The target was an AraC effector-binding domain-containing protein from Paenibacillus: MSELGVKDNTCRVVKRGFSAVGTRHEAKYSEYPTVIPQSFDSLISRMEEIQNRTGEKLALYEPGNYAPDNLGTYYTTAQVTEIGSIPQGMVSQTTPVCTYAVYTHKGEIWKIGDAYGSLNRWIDENGYKHSKGWVVELMDERFNPTSPESELEIYTPIEEK

The starting binder was an antibody Fv: VH: EVQLVQSGAEVKKPGASVKVSCKASGYTLTSYSMHWVRQAPGQGLEWIGYIYPSSGETTYRRKFQGRVTMTADTSTSTVYMELSSLRSEDTAVYYCARPSKNFPAFLYWGQGTLVTVSS VL: DVQVTQSPSSLSASVGDRVTITCRSSQSPEPGILGSFFSWYLHKPGKAPQLLIYEATRRASGVPDRFSGSGSGTDFTLTISSLQPEDFATYYCQQMAGSTVTFGQGTKVEIK

The two are predicted to dock like this:
């Protein structure tokens, strides 16, 4: 491991689901960098309407074929301990319990492609197989899209060995 | 208000090195990355790389790898870019640039530093 | 690595004309689809570049509404709806993705 510019984060395996309230969106995968920030701005403006928040925000990506021109469905949400009243124009989402490979991305959001690359290499090198399931990005108070100190967790579904 | 103030113009001979400074004010240096971009005469904008002043982490465009070094001095709120083994092709205006608080785009720029490499 | 091709390299137009500049990004690797950010800049001689559009479609603060950005994926467009004399400049698109920042080659807009 290099001592200068250390970017390596511990990859790990967890088994869990997510409970969330927020908004559902459809777009081409190629549009996601443009539309997702706008979707989160809208969510943030209505955050106080959501009961039982844990403090984390989630981007939830339905399983799909991630080709640029394909339509995908994503959710911009607040994680909740339990589903309460659903504000007008919002939905709840309870993802299935599944096994995830997890990577903590440190740094600015525009570099997240490198984080996915690192996680995918780790999955392959450790003999895991990708599975169909939700991809989840979890953001807490340490997330800041333009900060070198930003942290964001990536959850990629895998098969149990 | 955010300001990036760069050091003055430099004239160098081929083979020499140049070190350009970018002094930041109006924010905490370690809260953002700092990028360097240049423009040679008659050419477009060319990204060189960035530094995270918080950790010293750097990433350089491949063509500059081995010739560029970026450093930060948090006590003076200043970032430096040093380019070695200068060639005439390195004649350019060099800019430091900082991303916006909320989105990955260069909102703040230094005034530019002309570096002239002549035989 | 990501390549960004901008066209045209130059154009001449009259005050009041609609001007369109396009950029095409090379295909992103699969991991980069979710973290690619596209912007447009204006650059005049002797001045620092100025951010016009971020996140492909959003105007930066203080940018007149005659400037608009559109596009997604690999194809992006900057439109100036009614060209003004102060819009004589070189325009650059930019993509930030992975660990690299890439500018288009630039489009010089001449008023005539």
């Amino acid at each position: 491991m290099s001592e200068l510019g250390v970017k390596d984060n511990t990859c790990r395996v967890v088994k869990r689901g997510f409970s969330a309230v927020g908004t559902r969106h459809e777009a081409k995968y190629s549009e996601y960098p443009t539309v997702i920030p706008q979707s989160f701005d809208s969510l943030i403006s209505r955050m106080e309407e959501i009961q039982n928040r844990t403090g984390e925000k989630l981007a939830l990506y339905e399983p799909g074929n991630y080709a640029p021109d394909n339509l995908g469905t994503y959710y911009t949400t607040a994680q909740v301990t339990e589903i309460g009243s659903i504000p007008q124009g919002m939905v709840s989402q309870t993802t299935p319990v599944c096994t995830y490979a997890v990577y903590t991305h440190k740094g600015e959001i525009w570099k997240i492609g490198d984080a996915y690359g690192s996680l995918n290499r780790w999955i392959d090198e450790n003999g895991y197989k990708h599975s169909k399931g939700w991809v989840v990005e979890l953001m807490d108070e340490r997330f800041n899209p333009t900060s070198p100190e930003s942290e964001l967790e990536i959850y990629t579904p895998i098969e149990e060995k | 208000e955010v300001q990036l103030v760069q050091s003055g113009a430099e004239v160098k001979k081929p083979g020499a090195s140049v070190k350009v400074s970018c002094k930041a004010s109006g924010y905490t240096l370690t809260s953002y990355s700092m990028h360097w971009v240049r423009q040679a005469p008659g050419q477009g904008l060319e990204w060189i790389g960035y530094i995270y002043p918080s950790s010293g982490e750097t990433t350089y465009r491949r063509k500059f790898q081995g010739r560029v070094t970026m450093t930060a001095d948090t006590s003076t709120s200043t970032v430096y870019m040093e380019l070695s083994s200068l060639r005439s092709e390195d004649t350019a205006v060099y800019y430091c640039a900082r991303p916006s608080k909320n989105f990955p785009a260069f909102l703040y720029w230094g005034q530019g530093t002309l570096v002239t490499v002549s035989s | 690595d990501v390549q960004v091709t901008q066209s045209p390299s130059s154009l001449s137009a009259s005050v009041g004309d609609r001007v369109t500049i396009t950029c095409r990004s090379s295909q992103s690797p699969e991991p980069g689809i979710l973290g690619s950010f596209f912007s447009w800049y204006l650059h005049k001689p002797g001045k620092a570049p100025q951010l016009l559009i971020y996140e492909a479609t959003r105007r930066a603060s203080g940018v007149p509404d005659r400037f608009s950005g559109s596009g997604s994926g690999t194809d992006f467009t900057l439109t100036i709806s009614s060209l003004q004399p102060e819009d004589f400049a070189t325009y650059y698109c930019q993509q930030m993705a992975g660990s690299t920042v890439t500018f288009g080659q630039g489009t010089k807009v001449e008023i005539k």

The site combined a target loop bearing Glu108, Ile109, Trp110 and Lys111, another around Thr146, and a helical stretch from Tyr29 to Asp41. VH met the loops, VL reached the helical stretch, and both packed against Trp110. Binder residues are always marked VH or VL here, and unmarked residues belong to the target. Numbering is sequential along each chain. All structures and binding effects described are computed predictions, not experimental measurements.

## Mutant 1: VH 31 and VL 35

According to the model, changing VH serine 31 to lysine and VL glycine 35 to isoleucine likely left binding about the same. The lysine, like the serine, only grazed Thr146, Ser147 and Pro148. The isoleucine settled against Ile112, and VL Ile33 gained contact with Tyr116, but the extra packing brought no evident net benefit. The starting design remained the reference, the standard for comparison.

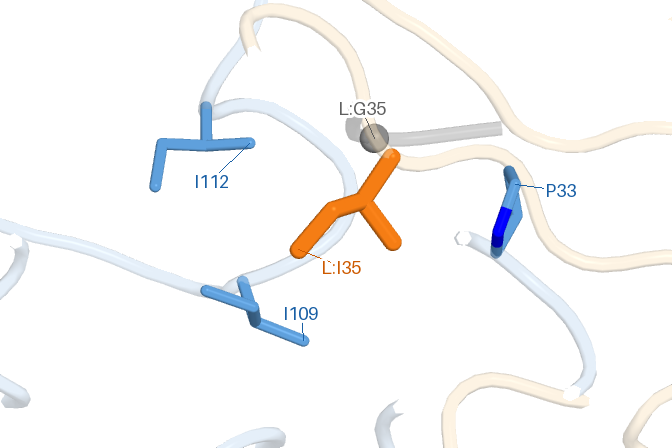
VL glycine 35 to isoleucine is shown near Pro33, Ile109 and Ile112, with the old residue gray, the new orange and the target blue. In every panel, a dashed line is a polar contact in that particular model; a bond that most other predictions lack is treated as absent in the text.

## Mutant 2: VL 29 and 34

Changing VL proline 29 to phenylalanine and VL leucine 34 to arginine had a favorable predicted effect on binding. Neither residue at VL 29 made steady contact. The leucine had only brushed the target, whereas the arginine lay against Tyr32, Ile36 and Ile109 and formed a salt bridge with Glu137. Its long, charge-tipped chain plausibly suited an acid set among hydrophobic residues, although this pair did not separate the contributions. Both substitutions entered the reference.

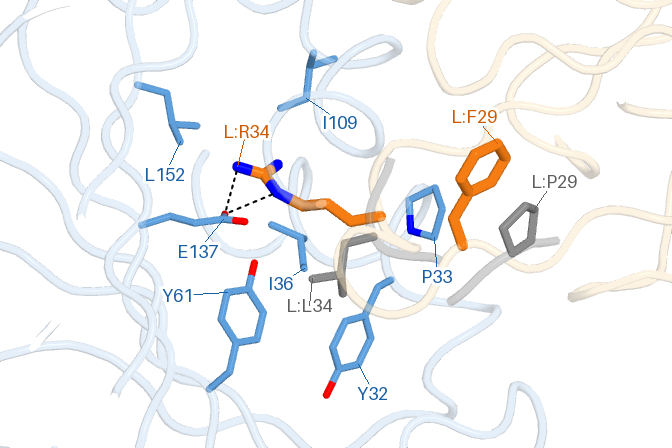
VL leucine 34 to arginine and VL proline 29 to phenylalanine are shown with Tyr32, Ile36, Ile109 and Glu137.

## Mutant 3: VL 98

Converting VL glycine 98 to valine lowered predicted affinity. The backbone hydrogen bond with Trp110 survived, but neighboring VL Ser99 lost its backbone bond to Asp114. A branched residue may have restricted a loop conformation that glycine allowed, and the reference kept glycine.

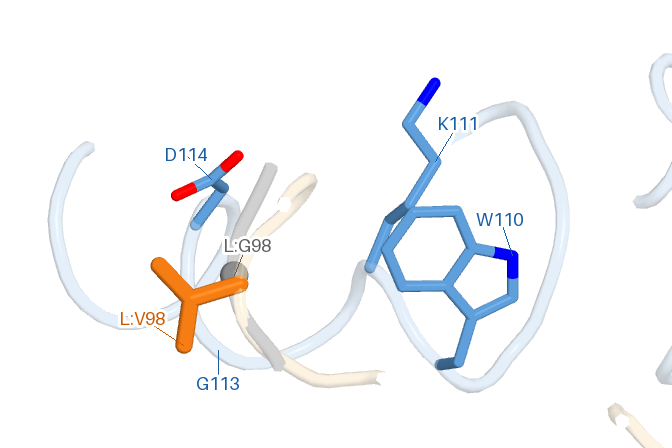
VL glycine 98 to valine is shown beside Trp110 and Asp114.

## Mutant 4: VL 98 and 99

In the model, VL glycine 98 to valine together with VL serine 99 to tyrosine likely diminished binding greatly. The original residues had hydrogen-bonded to Trp110 and Asp114, respectively. The mutant could not be placed reliably on the target, so its contacts were unknown. The loss exceeded that with valine alone, suggesting an added cost from tyrosine. Neither was kept.

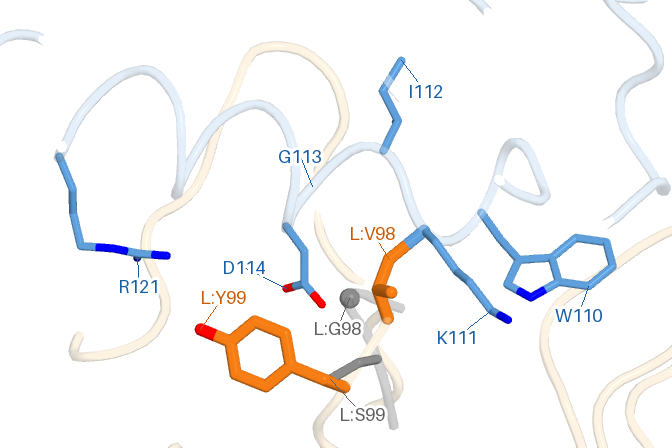
VL glycine 98 to valine and VL serine 99 to tyrosine appear with Trp110, Asp114 and Arg121.

## Mutant 5: VH 52

The computed effect of VH tyrosine 52 to tryptophan was unfavorable. Tyrosine had rested against Gly107, Glu108 and Pro148 while hydrogen-bonding to Glu108 and Lys111. Tryptophan preserved only the Pro148 packing. Its larger ring apparently could not reproduce the fit and polar bonding of the phenol, so tyrosine stayed.

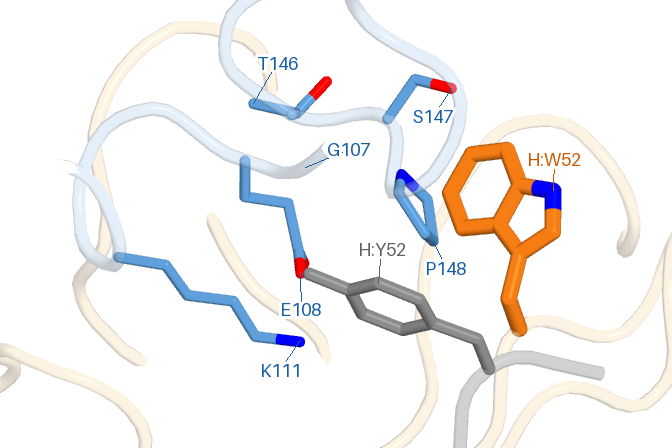
VH tyrosine 52 to tryptophan is shown among Gly107, Glu108, Lys111 and Pro148.

## Mutant 6: VH 33

Changing VH serine 33 to valine sharply lowered predicted affinity. Valine lacked the hydroxyl that had bonded to Glu108 and made only glancing contact. VH Tyr52 also lost its hold on Gly107 and the Glu108 backbone, and VL Ser99 its backbone bond to Asp114. The serine, which was retained, seemed to support a wider polar network.

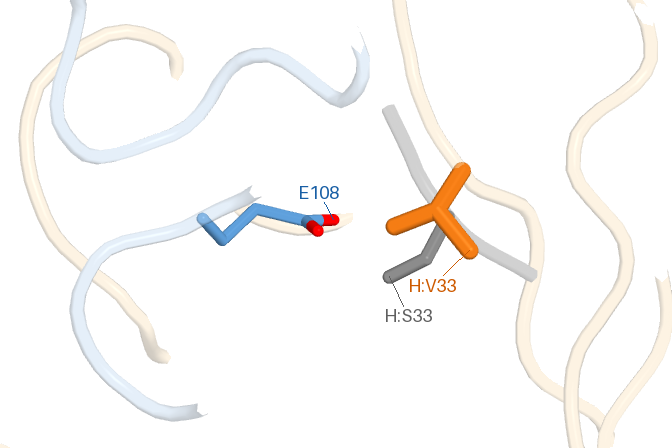
VH serine 33 to valine is shown beside Glu108.

## Mutant 7: VL 37 and 57

The model indicated that VL phenylalanine 37 to lysine with VL threonine 57 to tyrosine likely weakened binding severely. The phenylalanine had covered Ile109 and Trp110, while the threonine had scarcely reached Thr34. No dependable arrangement of the complex emerged. Placing a charge against a hydrophobic patch was a plausible cause, but neither substitution was tested alone, and both were dropped.

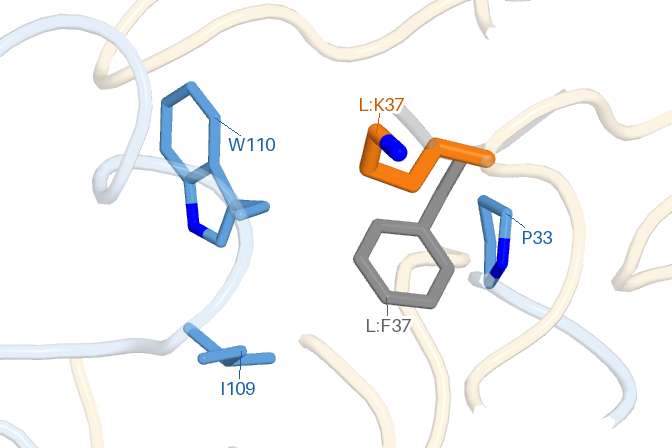
VL phenylalanine 37 to lysine is overlaid on the earlier pose near Pro33, Ile109 and Trp110.

## Mutant 8: VH 99

For VH proline 99 to tyrosine, the predicted effect was strongly unfavorable. Proline had only skimmed Glu108, and tyrosine found no steady partner. Meanwhile, VH Tyr52 lost its Gly107 packing and its hydrogen bonding to Glu108. Proline probably helped shape this part of the binder, and it remained.

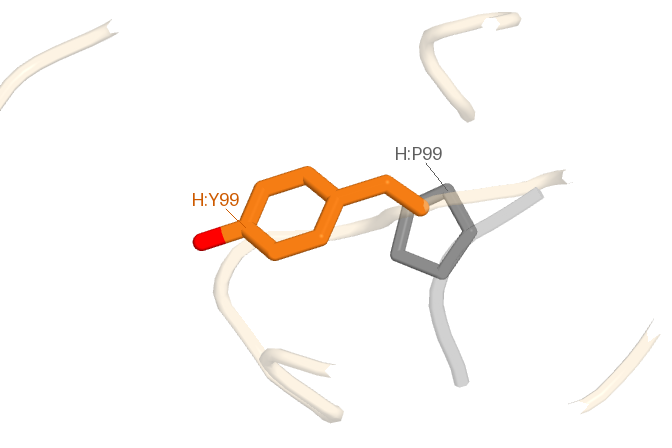
VH proline 99 to tyrosine is shown with the old binder laid onto the new pose and no target residue close enough to draw.

## Mutant 9: VH 104

Converting VH proline 104 to aspartate greatly reduced modelled affinity. Both residues met Trp110, but the binder shifted. VL gained contacts with Pro33, Tyr61 and Gly113, while VH Tyr52 released Gly107 and the Glu108 backbone. A carboxylate is costly to remove from water and probably suited the indole surface poorly. The reference was unchanged.

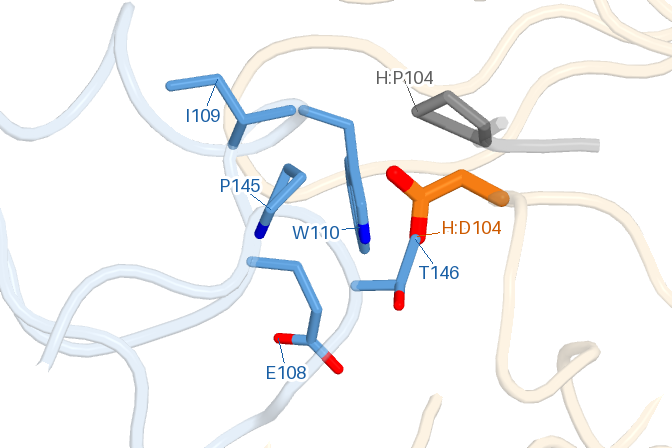
VH proline 104 to aspartate appears with Ile109, Trp110 and Thr146.

## Mutant 10: VL 96

By the model's account, VL methionine 96 to lysine likely diminished binding greatly. Lysine still lay against Trp110, but VH Tyr52 lost its packing with Gly107 and Glu108 and its bond to Lys111. Charge beside Trp110 again appeared to unsettle contacts elsewhere, and methionine was kept.

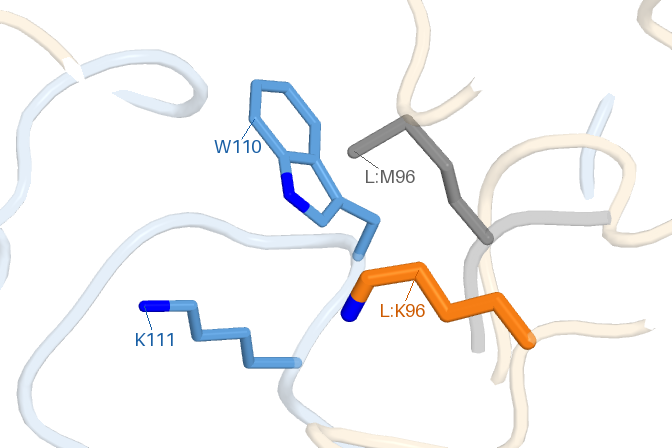
VL methionine 96 to lysine is shown beside Trp110 and Lys111.

## Mutant 11: VL 33

The predicted effect of VL isoleucine 33 to arginine was favorable. Isoleucine had leaned on Tyr29; arginine reached Tyr66 instead, and VL Phe29 took up the Tyr29 contact. Arginine's length and flat guanidinium group suit aromatic surfaces, which may explain the gain. This mutant became the reference.

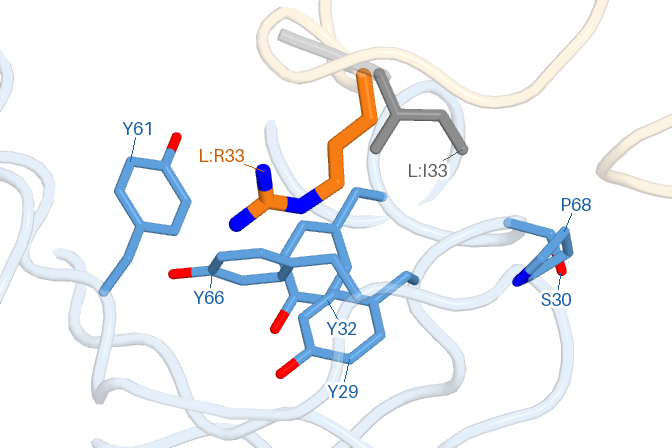
VL isoleucine 33 to arginine is shown among Tyr29, Tyr32, Tyr61 and Tyr66.

## Mutant 12: VL 99

Changing VL serine 99 to tyrosine on its own sharply lowered computed affinity. Serine had bonded to Asp114 through its backbone. Tyrosine lost that bond but still hydrogen-bonded to Asp114 and packed against it, so the contacts did not explain so large a loss. Its bulk may have strained the loop, and serine stayed.

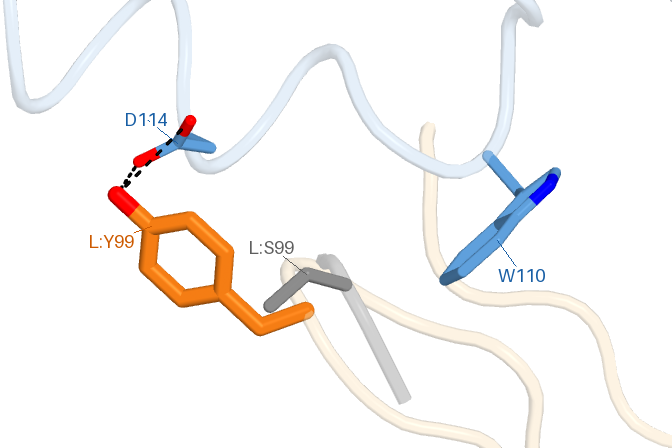
VL serine 99 to tyrosine appears beside Trp110 and Asp114.

## Mutant 13: VL 31

The model suggested that VL proline 31 to aspartate likely had little effect on binding. Proline's packing against Tyr116 gave way to faint contact with Gly113 and Tyr116, while VL Arg33 gained Val135. These changes may have offset each other, and the reference stood.

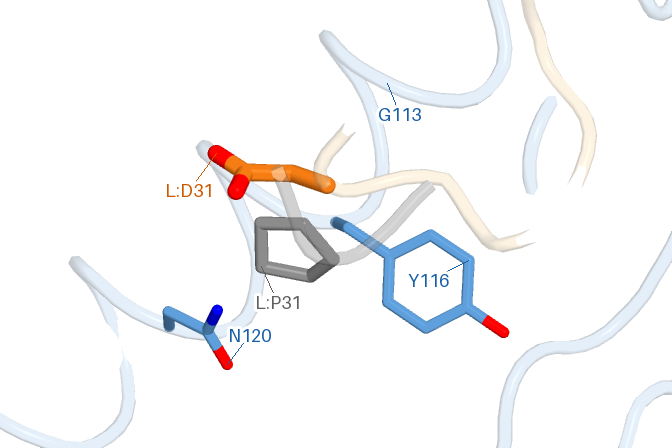
VL proline 31 to aspartate is shown near Gly113, Tyr116 and Asn120.

## Mutant 14: VL 34

The computed effect of VL arginine 34 to phenylalanine was strongly unfavorable. The Glu137 salt bridge and Ile36 packing disappeared, and the ring merely grazed Pro33, Ile112 and Tyr116. VL Glu55 also parted from Pro37, and VL Ser72 from Glu31. Hydrophobic bulk seemed a poor replacement for the charge pair, so arginine remained.

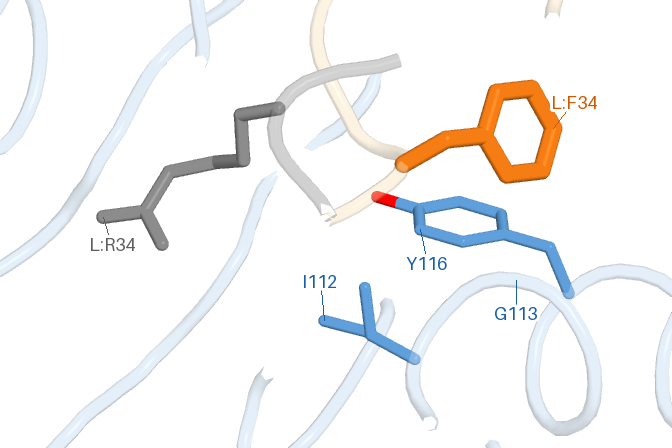
VL arginine 34 to phenylalanine appears near Ile112, Gly113 and Tyr116, with the old binder laid onto the new pose.

## Mutant 15: VL 34 and 99

Changing VL arginine 34 to tyrosine and VL serine 99 to glycine greatly lowered predicted affinity. Tyrosine nestled against Tyr32, Tyr61 and Tyr116 but could not form the Glu137 salt bridge, and glycine lost the backbone bond to Asp114. VL Ser36 gained Pro33, while VL Phe29 left Tyr29. The new packing apparently fell short of these losses, though the cost could not be assigned to either substitution. Neither was retained.

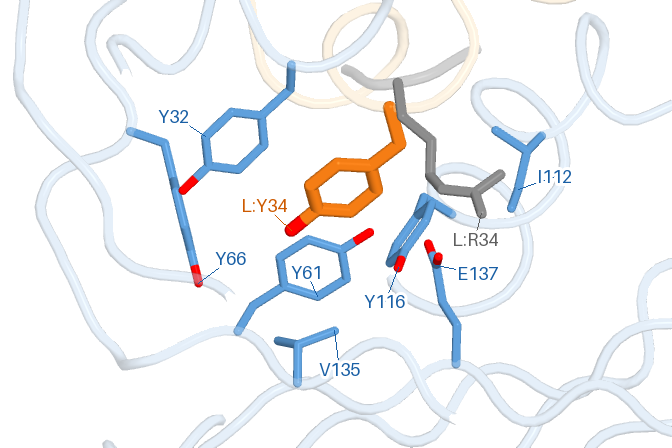
VL arginine 34 to tyrosine is shown among Tyr32, Tyr61, Tyr116 and Glu137.

## Mutant 16: VL 31

According to the model, VL proline 31 to tyrosine likely enhanced binding. Its own contacts did not explain this, since it gave up proline's Tyr116 packing and only brushed Ile112 and Gly113. Elsewhere, VL Phe29 gained Ala67, VL Arg33 gained Val135, and VL Thr57 hydrogen-bonded to Gln38, although VL Ser99 lost its backbone bond to Asp114. Removing proline's constraint may have let the loop settle differently, but aspartate had brought no gain, so the side chain presumably mattered too. The substitution joined the reference.

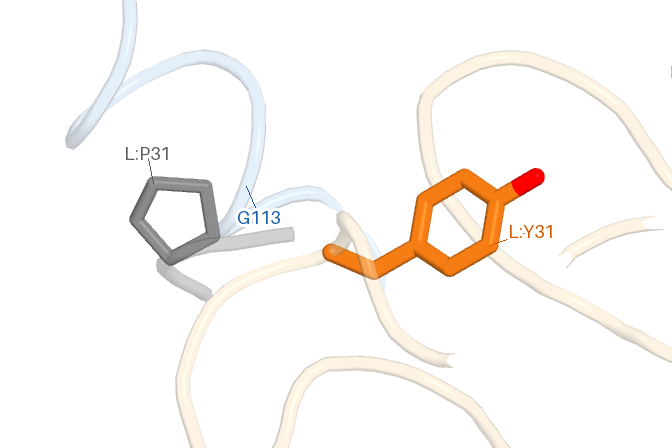
VL proline 31 to tyrosine appears near Gly113, with the old binder laid onto the new pose.

## Mutant 17: VL 34

Returning VL arginine 34 to leucine had a strongly unfavorable predicted effect. The Glu137 salt bridge and packing with Ile36 and Met139 gave way to marginal contacts. VL Tyr31 and VL Phe37 gained some packing, but VH Tyr50 lost Trp110, VH Pro104 lost Thr146, and VL Phe29 lost Ala67. This single reversal supported a major role for the arginine introduced in mutant 2, and it was kept.

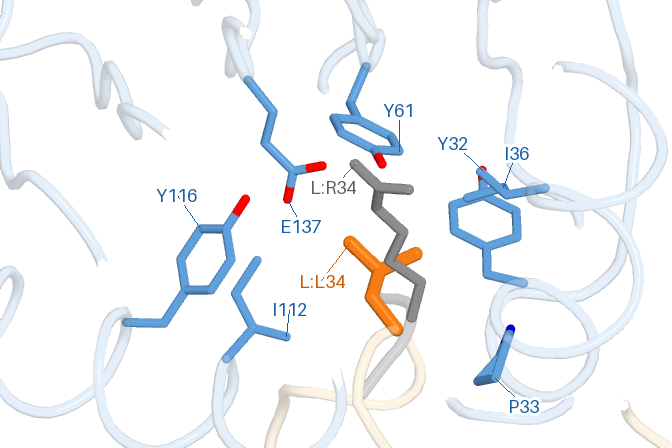
VL arginine 34 to leucine is shown with Pro33, Ile36, Ile112 and Glu137.

## The resulting design

Mutant 16 was the best overall, with far better predicted binding than the start and a confidently modelled interface. It carried VL proline 29 to phenylalanine, VL proline 31 to tyrosine, VL isoleucine 33 to arginine and VL leucine 34 to arginine.

Its sequence was: VH: EVQLVQSGAEVKKPGASVKVSCKASGYTLTSYSMHWVRQAPGQGLEWIGYIYPSSGETTYRRKFQGRVTMTADTSTSTVYMELSSLRSEDTAVYYCARPSKNFPAFLYWGQGTLVTVSS VL: DVQVTQSPSSLSASVGDRVTITCRSSQSFEYGRRGSFFSWYLHKPGKAPQLLIYEATRRASGVPDRFSGSGSGTDFTLTISSLQPEDFATYYCQQMAGSTVTFGQGTKVEIK

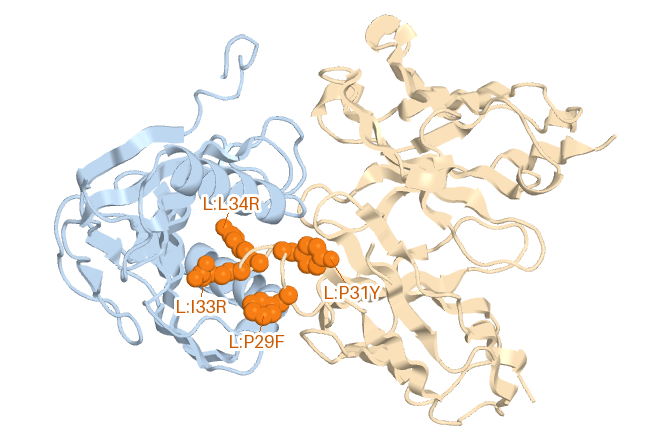
The whole complex is shown with the target pale blue, the binder pale orange and the substituted side chains as orange spheres.

The predictions favored uncharged packing around Trp110, supplied by VH Tyr50, VH Pro104, VL Phe37, VL Met96 and VL Val101. At Glu108 they favored the hydroxyl-bearing VH Ser33 and VH Tyr52, with proline nearby at VH 99. The gains came in the first VL loop, where VL Arg34 paired with Glu137, VL Arg33 lay against Tyr32, Tyr61, Tyr66 and Val135, and VL Phe29 covered Tyr29 and Tyr66 through Pro68. Tyrosine at VL 31 seemed to help indirectly.

The predictions disfavored charge at VH 104 or VL 96, larger side chains at VL 98, VL 99 or VH 99, loss of hydrogen bonding to Glu108, and neutral replacements for VL Arg34. Added packing alone did not reliably improve predicted binding, and the favored designs kept polar partners for Glu108 and Glu137 and a nonpolar surface against Trp110.